# Varying a minibinder against a Peptidase M60 domain-containing protein

The target is a Peptidase M60 domain-containing protein from Clupeocephala, possibly a single domain of it.

Target sequence: MWVALETYMQLQEQFGWDAFKKVFAAYHTMQNVPNDNKGKMNLYAETFSLAVNRNLAPFFKAWGWPIEPATEEKLSNMSVWSDHPMAQYD

Starting binder: SRARARRESRRHIRAIRRIVRRVARLVRRNPSPATRRILRFFRDLKDAAIDEANSESNPFRTLRMLRTAVGVFEALEAGARAFIARQ

A model of the two together, with the target as the first chain:
Amino acid sequence: MWVALETYMQLQEQFGWDAFKKVFAAYHTMQNVPNDNKGKMNLYAETFSLAVNRNLAPFFKAWGWPIEPATEEKLSNMSVWSDHPMAQYD
Amino acid sequence: SRARARRESRRHIRAIRRIVRRVARLVRRNPSPATRRILRFFRDLKDAAIDEANSESNPFRTLRMLRTAVGVFEALEAGARAFIARQ
């Protein structure tokens, strides 16, 4: 829970509030929202990445999010956010 | 119905506002640069969610967004409480 808060705050600092509004806009049409935390975290990672047109999977994985291979494949065609705030802690 | 969807949406917006008020109280009791940053984030996120809800004309789509958004605010409030409890 505390990890999720700082993850979101770093995303806001990098991508601004417009990115969050786009994620909320995507929520208007979501049909198959998972009930489990892992599914919710994968959906959020995908949705935010699409909203900013950037592959954020390495950032979420650096925060310890359980990003699944299916999610990574969906994001693979977008440029990777490689210089994210967590990259310095590798 | 449309009327039911609008009523339920108003309930969710009130829930989001209550969450932000609870975080504001936590920050007033535990003032620091870190807790003030947390409160500013909650306030701005609420404004973003409400702006997006207001931009949607279909009340069923608005309700769908707000139900998911409330869950996000609930998880973030738990994070703020955990952070402050560790201070």

All structures and outcomes here are computed predictions, untested by experiment.

## Round 1: R64T/T68I

On binder helix 3, Arg64 rests against the target's His28 and Thr29, and Thr68 against its Tyr27. Where does R64T/T68I stand relative to the starting binder?

Prediction: Far ahead, and it becomes the parent sequence for further changes. Thr64 keeps only His28, while Ile68 reaches the target's Tyr27, Met30 and Val33. Covering this hydrophobic patch may outweigh a lost salt bridge between binder Asp51 and target Lys21, though neither change is tried alone.

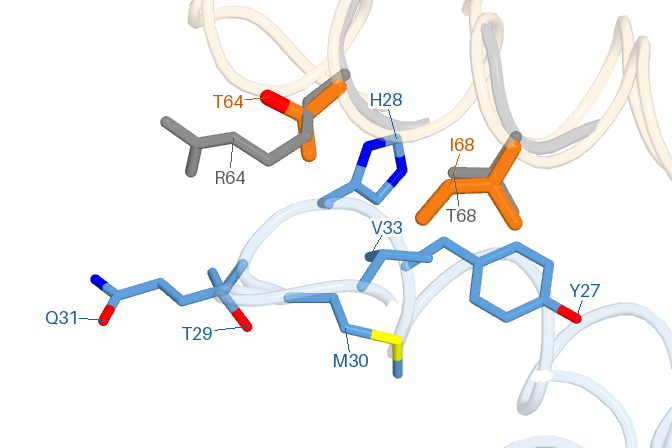
R64T/T68I, with old side chains in gray, new ones in orange, and target residues including Tyr27, His28, Met30 and Val33 in blue. Here and below, any dashes link polar atoms that lie close in one sampled model; the text follows the consensus of the predictions, so the two can differ.

## Round 2: E52D

Glu52, on binder helix 2, touches the target's Phe24 and Ala25 and hydrogen-bonds to its His28. Does E52D bind more tightly or more loosely than the parent sequence?

Prediction: Far more loosely, so Glu52 stays. Aspartate keeps the charge with a shorter reach, but no reliable bound structure emerges, leaving the cause uncertain.

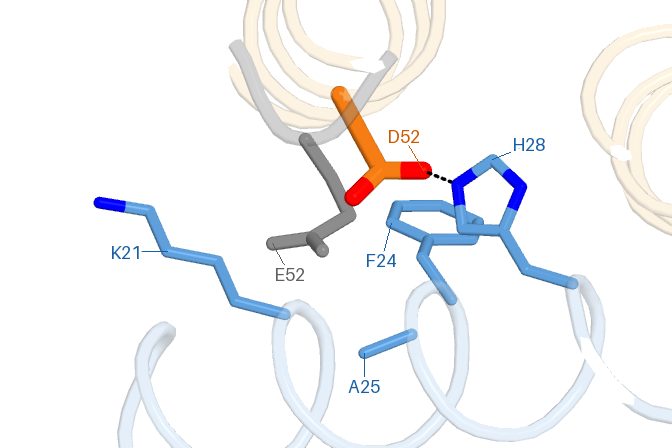
E52D beside target Lys21, Phe24, Ala25 and His28.

## Round 3: D44Q/A48V

On binder helix 2, Asp44 meets the target's Trp17, and Ala48 its Lys21 and Phe24. Would you expect D44Q/A48V to help engage the target?

Prediction: Yes, it should help greatly, and both changes are carried forward. Gln44 hydrogen-bonds to Trp17, while Val48 adds contacts with target Trp17 and Phe20. The new bond, fuller packing against aromatic rings, or both could be responsible.

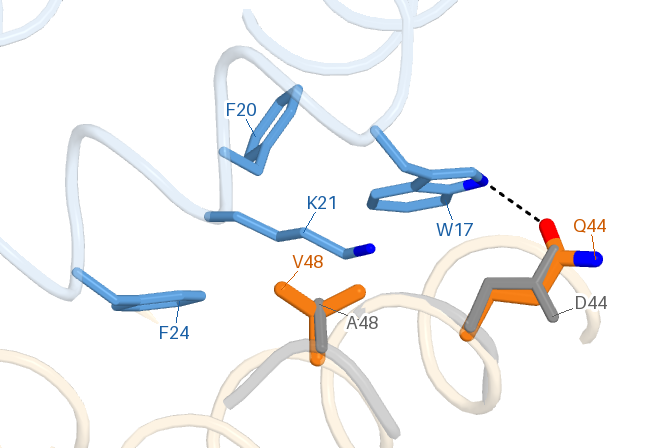
D44Q/A48V beside target Trp17, Phe20, Lys21 and Phe24.

## Round 4: R61E

Arg61, on binder helix 3, touches the target's His28 and Thr29, with a backbone hydrogen bond to His28. If R61E is made, does binding suffer?

Prediction: No, it should hold steady, and the parent sequence stays. Glu61 loses Thr29 but keeps both interactions with His28. A backbone bond needs no particular side chain, which may be why reversing the charge matters little.

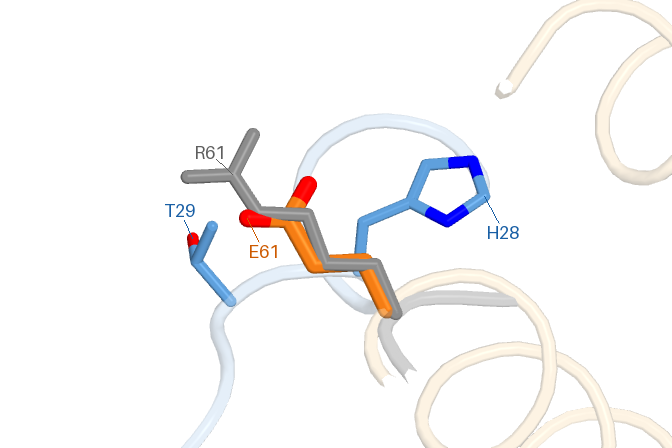
R61E beside target His28 and Thr29.

## Round 5: F73L

Phe73, on binder helix 3, only grazes the target's Phe24. Is binding lost with F73L?

Prediction: No, modelled binding is preserved, though the change is not kept. Leu73 makes no lasting target contact, suggesting that the original ring adds little to the interface.

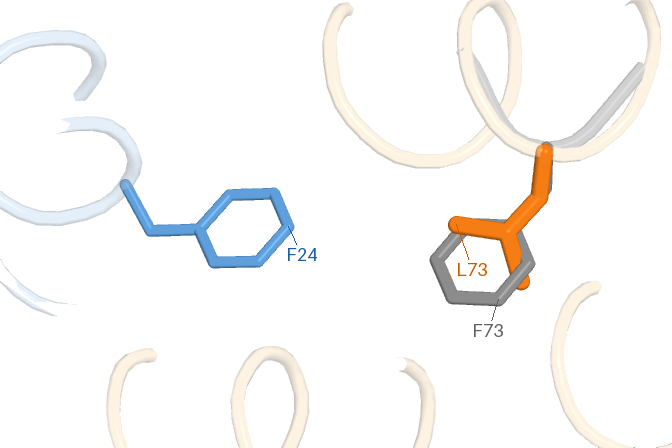
F73L near target Phe24.

## Round 6: E52Q/I68L

The binder's Glu52 contacts target Phe24, Ala25 and His28, while its Ile68 covers target Tyr27, Met30 and Val33. Would E52Q/I68L tighten or loosen the grip?

Prediction: It should loosen it, so neither change is kept. Leu68 retains the same partners. Gln52 touches target Lys21 and Phe24, loses Ala25, and holds His28 through a backbone hydrogen bond. Binder Phe41 and Thr64 also lose target Leu5 and His28, respectively. Either the missing charge or leucine's different branching could disturb the fit.

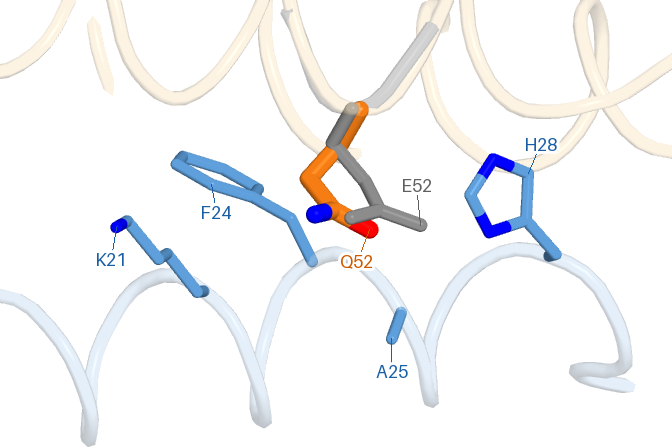
E52Q beside target Lys21, Phe24, Ala25 and His28.

## Round 7: L45D/A75G

Leu45, on binder helix 2, nestles among the target's Trp17, Phe20 and Phe24. Ala75, on helix 3, brushes target Met1. Where does L45D/A75G stand against the parent sequence?

Prediction: Behind it, and the pair is dropped. Asp45 keeps only Trp17, while Gly75 still brushes Met1. Binder Val48 and Val72 lose target Phe20 and Tyr44, respectively. Burying a charge among aromatic rings is probably costly, although glycine may also destabilize its helix.

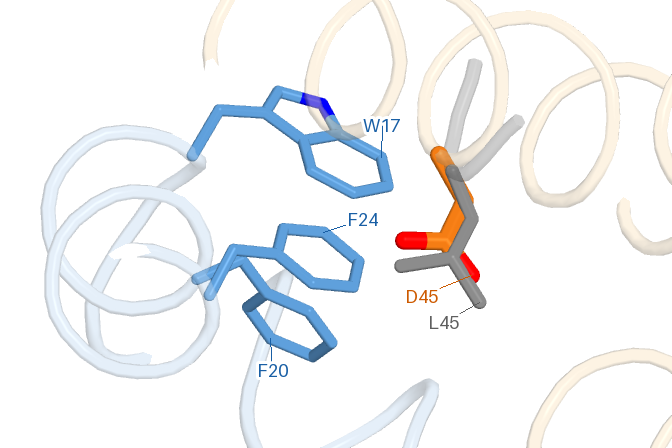
L45D beside target Trp17, Phe20 and Phe24.

## Round 8: M65V/A69L

On binder helix 3, Met65 spans the target's Phe24, Tyr27 and His28, and Ala69 also meets Phe24. Does M65V/A69L bind more tightly or more loosely?

Prediction: Much more loosely in the model, so the parent sequence stands. Val65 reaches only His28, and Leu69 stays on Phe24. Binder Phe41 and Val48 lose target Phe20, and binder Ala49 loses Phe24. Valine may leave a gap, or the bulkier leucine may push helix 2 away from the target.

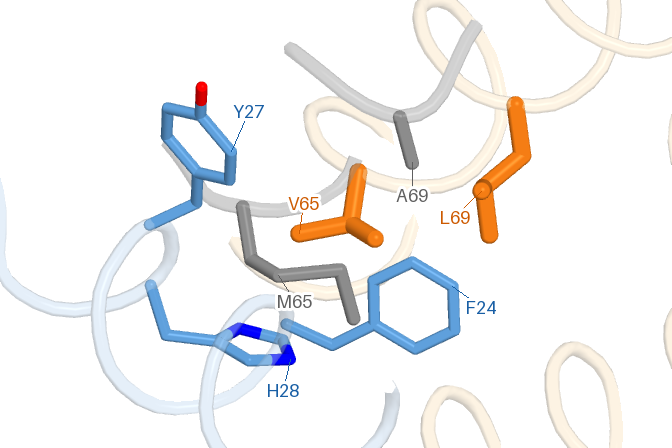
M65V/A69L beside target Phe24, Tyr27 and His28.

## Round 9: V72E

Val72, on binder helix 3, lies against the target's Tyr8 and Tyr44. Would you expect V72E to help engagement?

Prediction: Yes, it should help, and V72E joins the parent sequence. Glu72 gives up Tyr8, keeps Tyr44 and hydrogen-bonds to target Tyr27. Tyrosine offers a hydroxyl as well as a ring, so glutamate probably gains from a polar partner that valine cannot use.

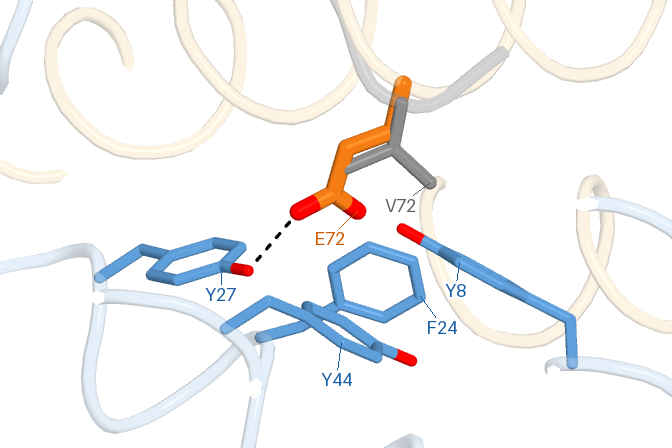
V72E beside target Tyr8, Phe24, Tyr27 and Tyr44.

## Round 10: E52D

The binder's Glu52 now forms a salt bridge with target Lys21, alongside its contacts with Phe24, Ala25 and His28. If E52D is made in this parent sequence, does binding suffer?

Prediction: No, it should hold steady, and Glu52 stays. Asp52 keeps Phe24 and the His28 hydrogen bond but loses Lys21 and Ala25. Contacts elsewhere come and go, and a new salt bridge from binder Arg86 to target Glu6 may compensate. The contrast with round 2 suggests that this change's cost depends on the surrounding sequence.

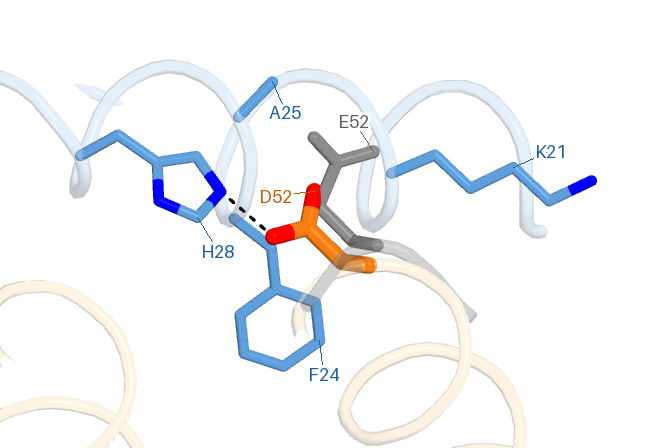
E52D with target Lys21, Phe24, Ala25 and His28.

## Round 11: R61N

The binder's Arg61 still touches target His28 and Thr29, with its backbone bonded to His28. Is binding lost with R61N?

Prediction: No, it is expected to be preserved, and the parent sequence is unchanged. Like glutamate, Asn61 loses Thr29 but holds His28, again suggesting that the backbone matters more here than the side chain.

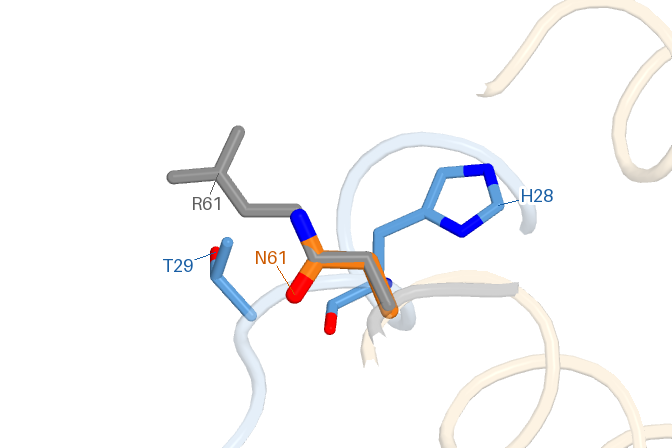
R61N beside target His28 and Thr29.

## Round 12: L45Y/I68R

The binder's Leu45 sits against target Trp17, Phe20 and Phe24, and its Ile68 against target Tyr27, Met30 and Val33. Would L45Y/I68R tighten or loosen the grip?

Prediction: It should loosen it, and both changes are discarded. Tyr45 adds target Tyr8, while Arg68 keeps only Tyr27. Binder Glu72 trades target Tyr44 for a hydrogen bond to Tyr8, and binder Phe41 loses Phe20. Arginine may suit the hydrophobic patch poorly, or tyrosine may crowd its neighbors.

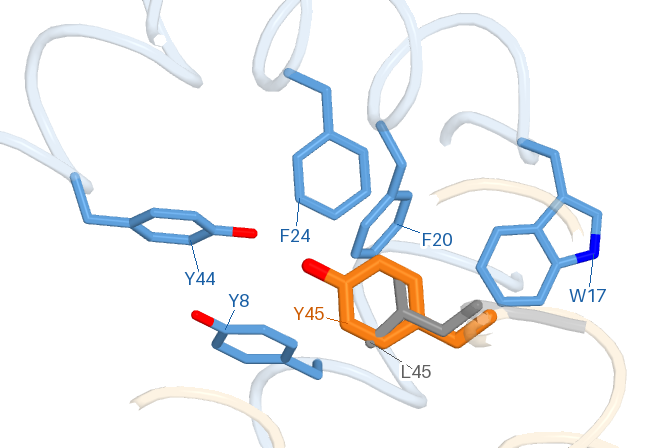
L45Y beside target Tyr8, Trp17, Phe20 and Phe24.

## Round 13: T64I/L76R

On binder helix 3, Thr64 touches the target's His28, and Leu76 its Leu5 and Tyr8. How does T64I/L76R compare with the parent sequence?

Prediction: About level, so it is not adopted. Arg76 keeps both partners, probably through its long hydrocarbon stem, and hydrogen-bonds to target Tyr44. Ile64 only skims the surface. Binder Arg37 gains a salt bridge to target Glu6, and the contacts do not explain why such additions bring no benefit.

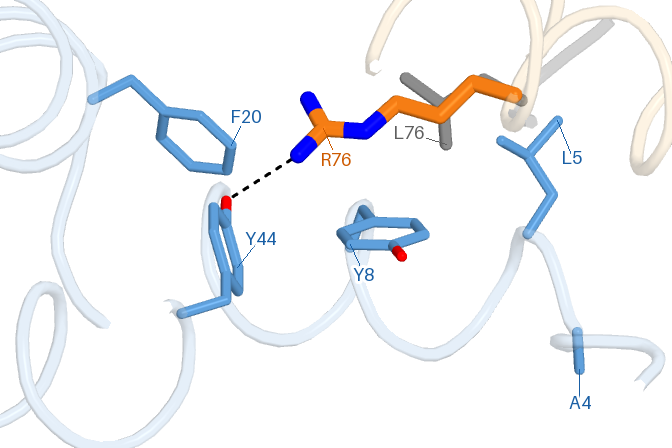
L76R beside target Leu5, Tyr8 and Tyr44.

## Round 14: Q44I/E72F

The binder's Gln44 hydrogen-bonds to target Trp17, while its Glu72 bonds to target Tyr27 and touches Tyr44. Does Q44I/E72F bind more tightly or more loosely?

Prediction: Far more loosely in the model, and the pair is set aside. Ile44 still touches Trp17, and Phe72 shifts to target Tyr8 and Phe24. Neither side chain can form the earlier hydrogen bond, a likely cause, though their separate effects are unknown.

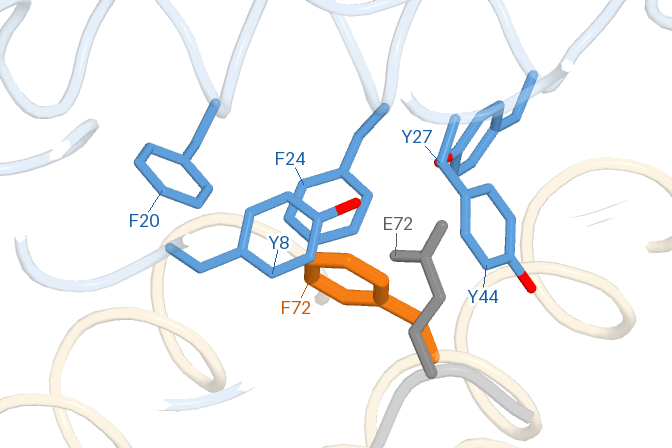
E72F beside target Tyr8, Phe24, Tyr27 and Tyr44.

## Round 15: V27A/T64R

Val27, on binder helix 1, has no consistent target contact, while binder Thr64 touches target His28. Would you expect V27A/T64R to help engagement?

Prediction: No, engagement seems unaffected, and neither change is kept. Arg64 leaves His28 for target Thr29 and Met30, hydrogen-bonding to the Met30 backbone. Tolerating arginine's return hints that T68I matters more than R64T in round 1.

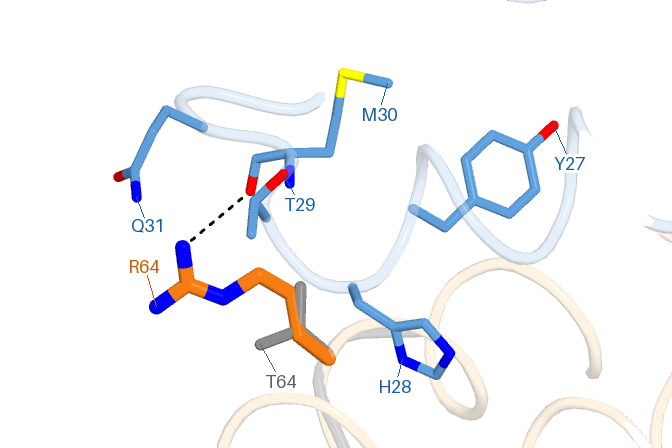
T64R beside target His28, Thr29 and Met30.

## Round 16: F41R

Phe41, on binder helix 2, is surrounded by the target's Leu5, Tyr8, Met9, Gln12, Trp17 and Phe20. If F41R is made, does binding suffer?

Prediction: Yes, binding is expected to suffer, so Phe41 stays. Arg41 hydrogen-bonds to Gln12 but otherwise keeps only Trp17, and binder Ile38 loses Met9. The new bond apparently cannot replace a ring filling this largely hydrophobic pocket.

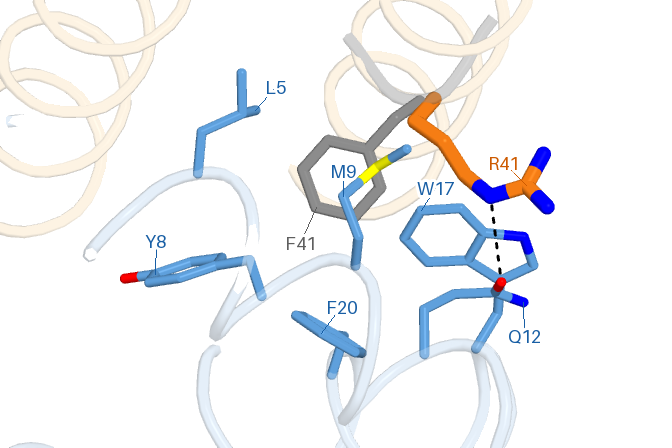
F41R beside target Leu5, Tyr8, Met9, Gln12, Trp17 and Phe20.

## The best design: D44Q/A48V/R64T/T68I/V72E

The design from round 9 is the best overall, with predicted binding far better than the start's.

Final sequence: SRARARRESRRHIRAIRRIVRRVARLVRRNPSPATRRILRFFRQLKDVAIDEANSESNPFRTLTMLRIAVGEFEALEAGARAFIARQ

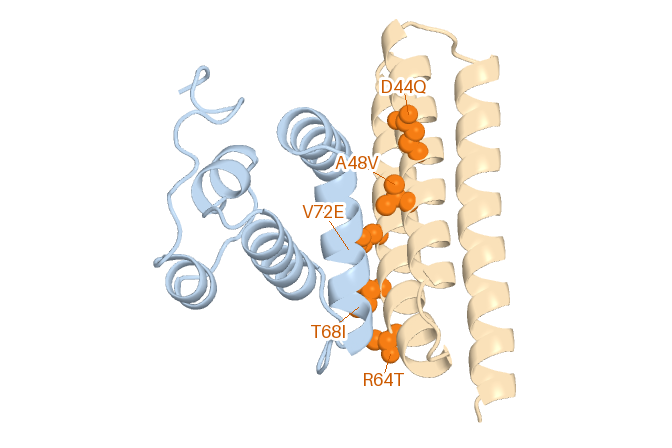
The final complex, with the target in pale blue, the binder in pale orange, and side chains that differ from the start as orange spheres.

## What this target wants

The predictions favor a hydrophobic center against the target's Trp17, Phe20 and Phe24. On the binder, that means an aromatic ring at 41, aliphatic side chains at 45 and 48, a long methionine at 65 and a small alanine at 69. Binder Ile68 extends this surface to target Tyr27, Met30 and Val33. Apart from position 41, these preferences rest on paired changes.

Around that center, they favor hydrogen bonds from binder Gln44, Glu52 and Glu72 to target Trp17, His28 and Tyr27, respectively. Binder positions 61, 64, 73 and 76 tolerate the alternatives tried.

The predictions argue against charges at binder positions 41, 45 and 68, shrinking 65 while enlarging 69, and making both 44 and 72 hydrophobic. Shortening Glu52 is risky, with a predicted cost that depends on the rest of the binder.